# A minibinder against a Haloarculaceae thioredoxin domain-containing protein

The surface covered by this 65-residue minibinder, on a thioredoxin domain-containing protein from Haloarculaceae, comprised a helical stretch of mixed charged and nonpolar side chains and a neighboring loop.

Target sequence: MDTKTEHSVQTVETRDELDDVLATADRVLVMVRTTGCTICKSMEPILDIAAKATDATVVVFNPKHDLDAVEAFDVRSVPTFLLFADGDLIHRRADGFVPAEELIEFTESGSESDV

Starting binder sequence: SLSPEEVMEEFLREMERLAEENGVSREDLEAFKAHFLEIIESPEELKENIDIYRASMEEAIKALR

The predicted pose of the binder on its target:
Amino acid sequence: MDTKTEHSVQTVETRDELDDVLATADRVLVMVRTTGCTICKSMEPILDIAAKATDATVVVFNPKHDLDAVEAFDVRSVPTFLLFADGDLIHRRADGFVPAEELIEFTESGSESDV
Amino acid sequence: SLSPEEVMEEFLREMERLAEENGVSREDLEAFKAHFLEIIESPEELKENIDIYRASMEEAIKALR
């Protein structure tokens, strides 16, 4: 019947698509990945949890051969997580597998200060 | 040693066991199974990367609780 999709994880393949999401959402968590990255694949169920547990829009971005996007975000390894607030990159981490609680804390950091 | 197909079967049984131990609903368990089956390329790939996939499964199930 109806499958309820509520701020589910989005996949974008181009910088323009990523910029569109950044322009329309207040807080965006981006996981930068490559094809065949097993750690990246293992993070996708964890991203679903973050999308449900936070107000952030969650995006998976595979830049493929877009070297300008890789350079612009200083992506040296995958997965790399980028947190954007109001279109501005405010936090970055590239530590491999990230447990769900840590990803939620990362996603909520910055302008929403921990109270 | 277990065949890749046997490793997949054990992975799914462990997911169900952890879901039961953590009070995860059947609906959430089925969604989890579907998601993992989508991201795992093959039983062979699962077997080669079992430690990573198991860590993901354990983290995800505990967080759904």

The target's helical stretch ran from T38 to I49, and its loop held F97 and P99. The binder faced them with its second and third helices. All structures and binding outcomes here were computed, not measured. Each candidate was compared with its parent, the best design up to that point.

## E45R/N49I

Of the parent and the E45R/N49I candidate, the parent was by far the better predicted binder. On helix 3, binder E45 had formed a salt bridge with target K41, and N49 had rested against target T38. The candidate could not be placed reliably. Arginine may have repelled the lysine, but neither mutation was tested alone.

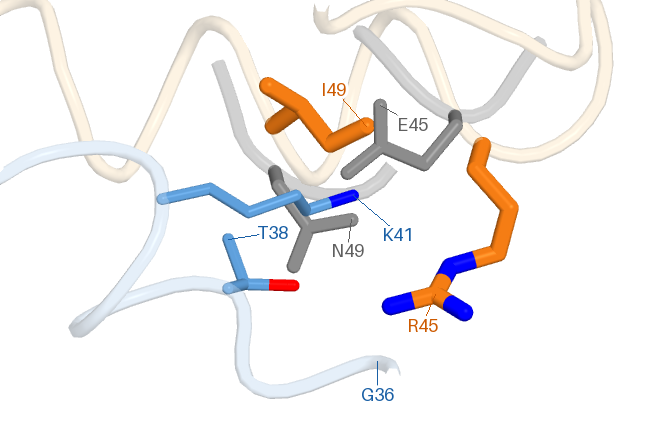
E45R/N49I is overlaid on the parent's pose near target T38 and K41, with old side chains gray, new ones orange and target residues blue. These views use one predicted model apiece and draw its polar contacts as dashes; the discussion ignores those that don't recur across predictions.

## E41Y

In this binder, E41Y reduced predicted binding. The binder's loop glutamate had also paired with target K41, whereas tyrosine only grazed it. A new backbone hydrogen bond from binder I39 to that lysine apparently did not make up for the lost charge pair.

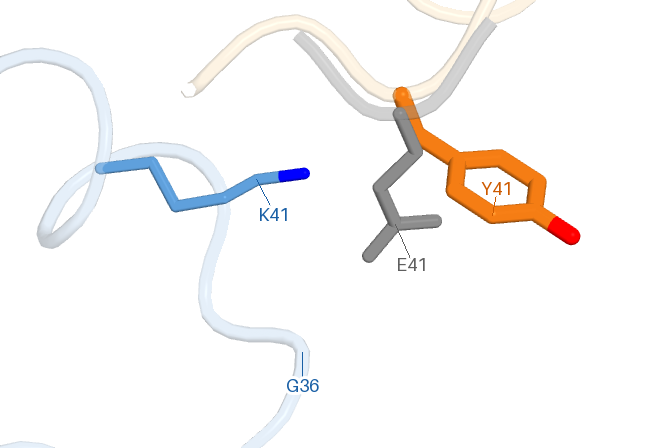
E41Y is shown with target G36 and K41.

## S56Q

Introducing S56Q sharply decreased predicted affinity. Binder S56, on helix 3, had hydrogen-bonded to the backbone of target S42 while nestling against S42 and F97. No dependable binding geometry emerged with glutamine, which is also polar but was probably too long for this space.

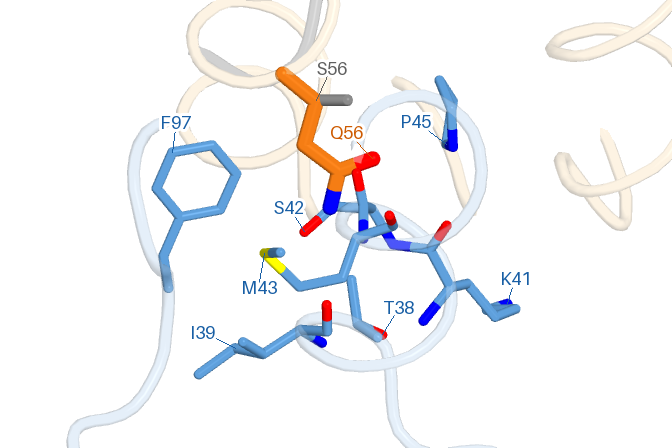
S56Q is overlaid on the parent's pose near target S42, P45 and F97.

## H35K

Benchmarked against the parent, the H35K candidate ranked higher for predicted binding. Histidine on helix 2 had touched target E44 and hydrogen-bonded to D48. Lysine formed salt bridges with both and also contacted target P45. Its reach and positive charge likely suited the acidic pair better than a mostly neutral ring. H35K was carried forward.

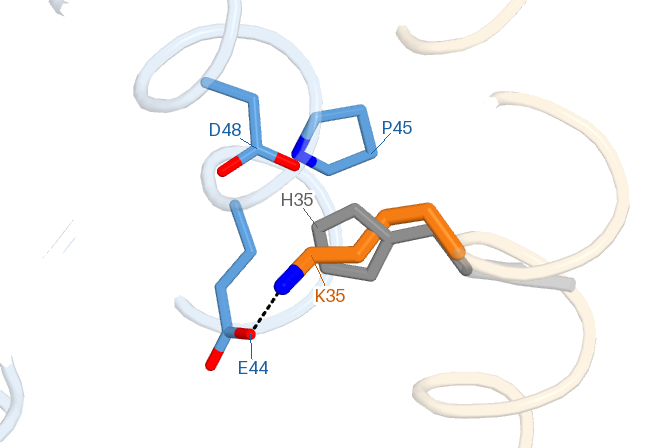
H35K is shown with target E44, P45 and D48.

## F32W/S56W

The main point about F32W/S56W was that it greatly weakened the modelled interaction. Binder F32, on helix 2, had lain against target I49, and binder S56 against target S42 and F97. With two bulky tryptophans the binder's placement became uncertain, suggesting crowding at one or both sites.

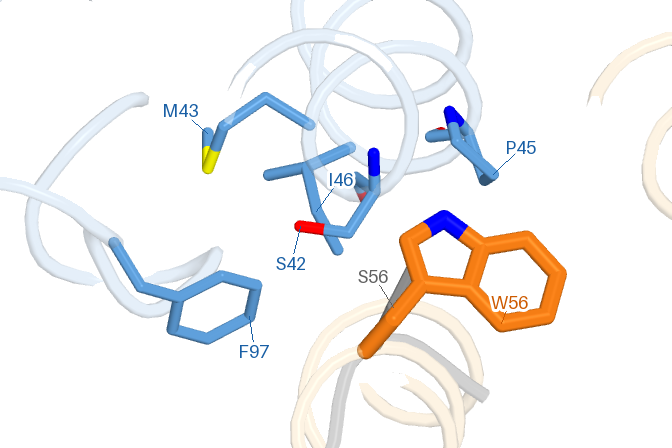
S56W is overlaid on the parent's pose near target S42, I46 and F97.

## A60F

Between the parent and the A60F candidate, the better predicted binder was the parent. Alanine on helix 3 had only brushed target P45, I46 and I49; phenylalanine pressed against P45 and I49. Binder Y53 gained contact with target S42, while binder I39 lost target E44. The ring may have shifted how the helices sat.

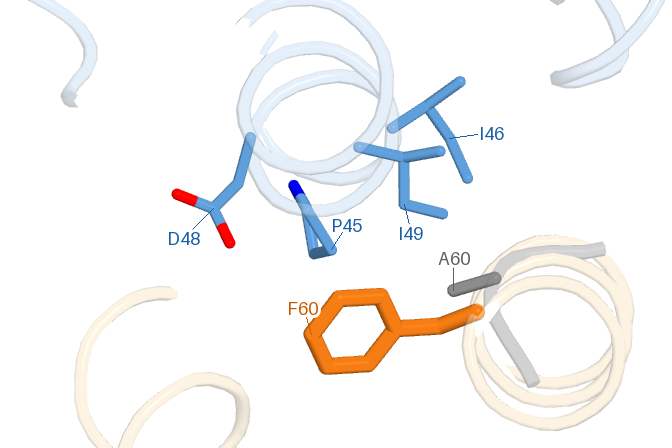
A60F is shown with target P45, I46 and I49.

## E45F/I52L

In this binder, E45F/I52L severely reduced predicted binding. Phenylalanine removed a charge that had paired with target K41, and leucine reshaped a helix 3 side chain that had touched target F97. No reliable complex emerged, and the two effects could not be separated.

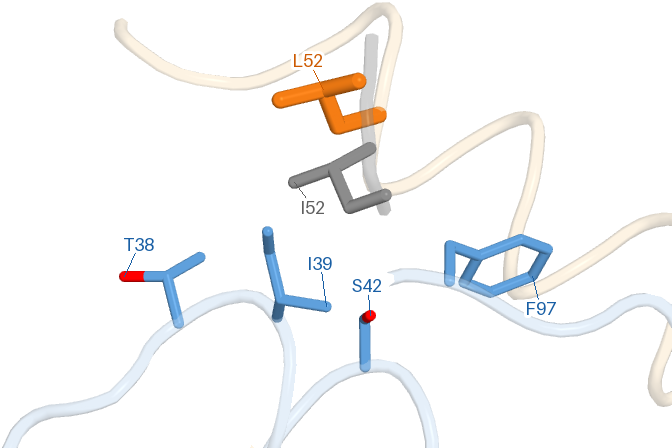
I52L is overlaid on the parent's pose near target T38, I39 and F97.

## E45A/E59R

Introducing E45A/E59R greatly decreased computed affinity. Binder E59, on helix 3, had lain across target F97 and P99 and hydrogen-bonded to the A100 backbone. The candidate's position was unresolved. All three candidates lacking binder E45 fared badly, hinting that its bridge to target K41 mattered, although each carried a second mutation.

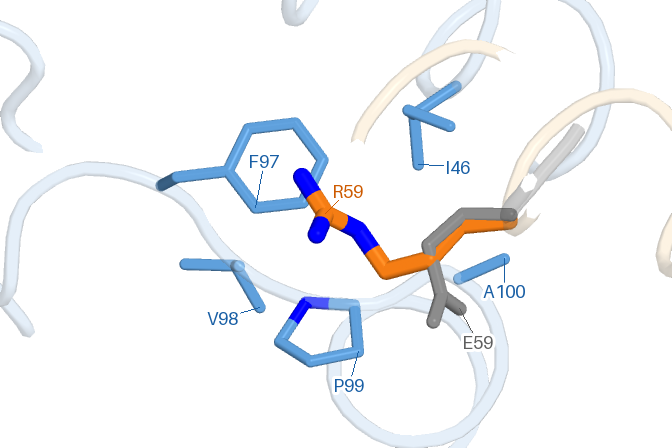
E59R is overlaid on the parent's pose near target F97, P99 and A100.

## I39Y

Set against the parent, the I39Y candidate ranked far lower for predicted binding. Binder I39, on helix 2, had fitted against target K41, E44 and P45. Tyrosine left no trustworthy arrangement, perhaps because its ring was too large to lie between the helices.

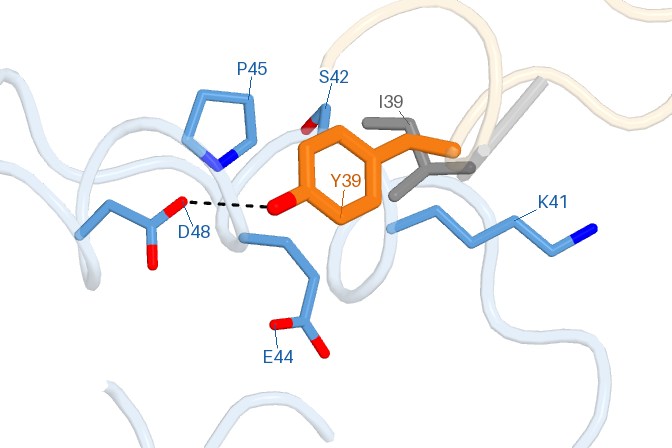
I39Y is shown with target K41, E44 and P45.

## S56W

What mattered about S56W alone was that it greatly weakened the predicted interaction. Tryptophan removed the serine hydroxyl beside the backbone of target S42, and again the binder could not be placed with confidence. This mutation could therefore account for the F32W/S56W result and, like glutamine, pointed to limited room.

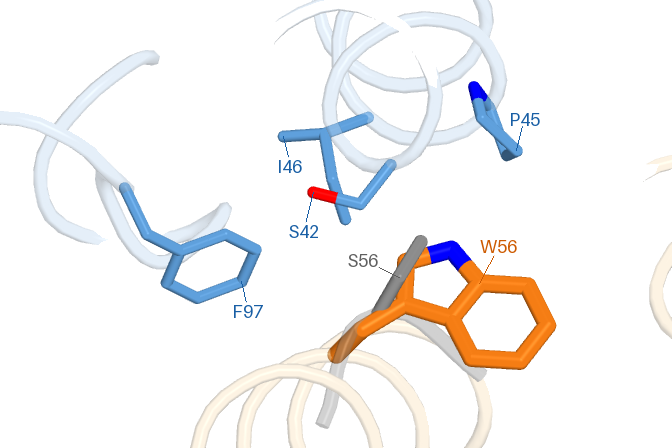
S56W is shown with target S42, P45, I46 and F97.

## A55K

Of the parent and the A55K candidate, the better predicted binder was the candidate. Both alanine and lysine, on helix 3, contacted target F97, so the contacts did not explain the gain. A longer side chain may have covered more of the aromatic ring. A55K joined H35K in the parent.

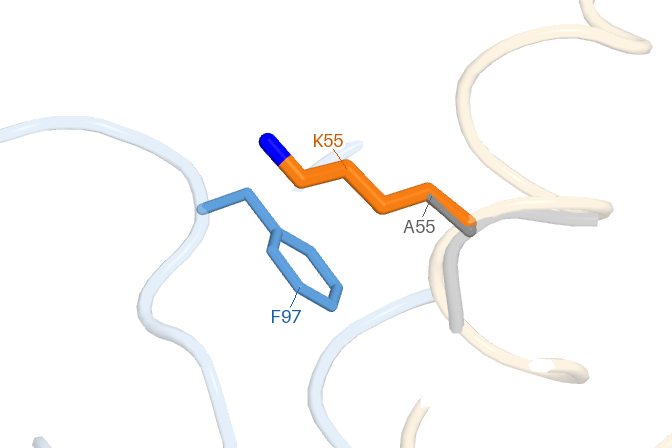
A55K is shown with target F97.

## K35M/A63V

In this binder, K35M/A63V sharply reduced predicted binding. Methionine kept contact with target P45 but lost the salt bridges to E44 and D48. Valine on helix 3 touched target I49 as alanine had, while binder F32 lost that contact. The missing charge was a likely cause, though valine could have contributed.

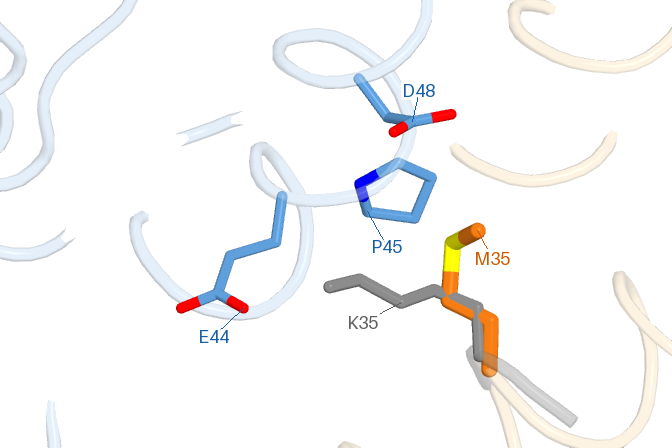
K35M is shown with target E44, P45 and D48.

## F32L/E59S

Introducing F32L/E59S increased predicted affinity. Leucine gave up phenylalanine's contact with target I49 and only skimmed P45, while binder L64 now reached target I49. Serine preserved glutamate's contacts with target F97 and P99 and its hydrogen bond to the A100 backbone. Smaller side chains may have let helix 3 settle better, but neither mutation could be credited alone. Both were carried forward.

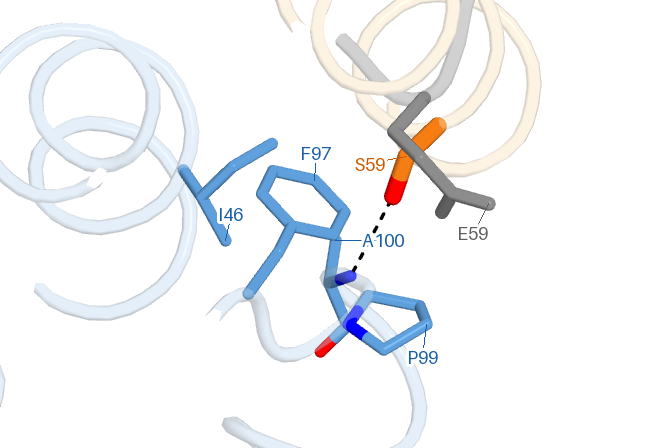
E59S is shown with target F97, P99 and A100.

## K55L

Benchmarked against the new parent, the K55L candidate ranked about equally for predicted binding. Leucine lay against target F97 as lysine had, suggesting that positive charge was dispensable here. The parent kept K55.

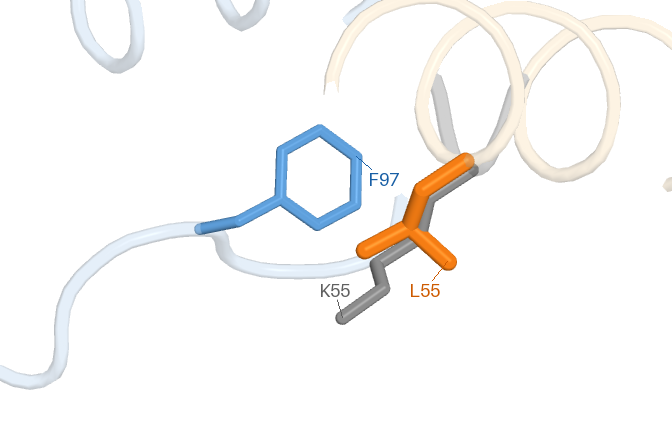
K55L is shown with target F97.

## I39V

The thing to note about I39V was that it left the modelled interaction about as strong. The shorter valine retained target E44 but lost P45, and binder Y53 gained target S42. A slightly smaller branched residue seemed to fit where tyrosine had not. The parent was retained.

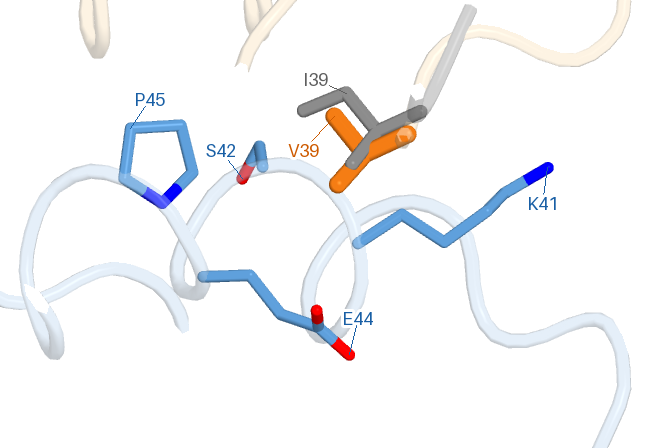
I39V is shown with target S42, E44 and P45.

## K55M

Between the parent and the K55M candidate, neither was clearly the better predicted binder. Methionine also rested on target F97. Lysine, leucine and methionine all offer more hydrocarbon surface than alanine, which may explain their similar standing. Lysine stayed.

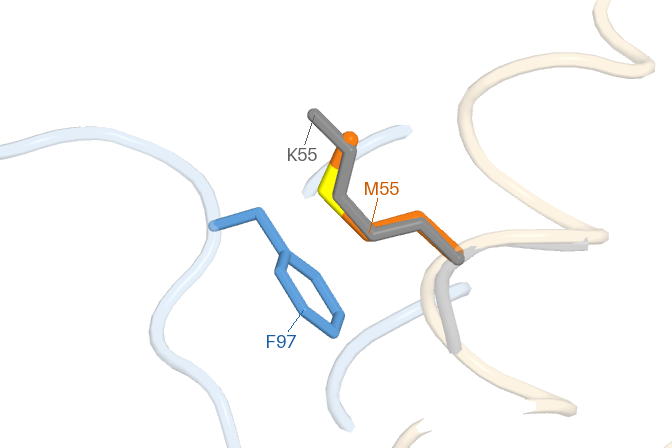
K55M is shown with target F97.

## L32M/S59Y

In this binder, L32M/S59Y reduced predicted binding. Methionine, like leucine, made only glancing contact with target P45, and it also brushed I49. Tyrosine stayed against target F97 and P99 but lost the hydrogen bond to A100, and binder L64 parted from target I49. Either loss could have mattered, and the parent was kept.

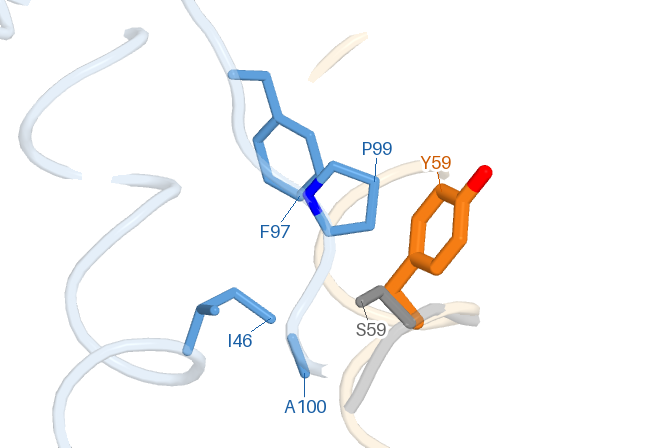
S59Y is shown with target F97, P99 and A100.

## The resulting design and the target's preferences

The best design overall carried F32L/H35K/A55K/E59S. It ranked far above the starting binder for predicted binding, and its interface was modelled with confidence.

Final binder sequence: SLSPEEVMEEFLREMERLAEENGVSREDLEALKAKFLEIIESPEELKENIDIYRKSMESAIKALR

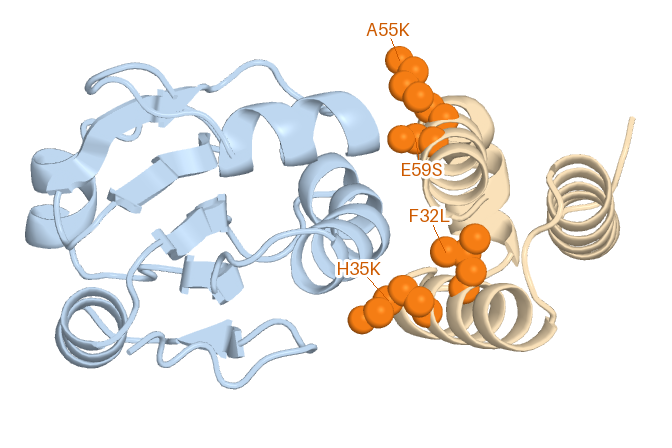
The final complex shows the target in pale blue and the binder in pale orange, with the F32L/H35K/A55K/E59S side chains as orange spheres.

The predictions favored complementary charges along the target's helical stretch: lysine at binder position 35 for target E44 and D48, and glutamate at binder position 41, and probably 45, for target K41. Nonpolar contacts accompanied them, with binder F36 and I39 on target P45, binder I52 on target I39 and F97, and binder A63 and L64 on target I49.

Toward the target's loop, they favored a small hydrogen-bonding serine at binder position 56 and a longer side chain at 55, whether lysine, leucine or methionine, against target F97. Serine at binder position 59, bonded to the target backbone, was favored in combination with leucine at 32.

They disfavored candidates that gave up the salt bridges or put larger side chains at binder positions 39, 56 or 60.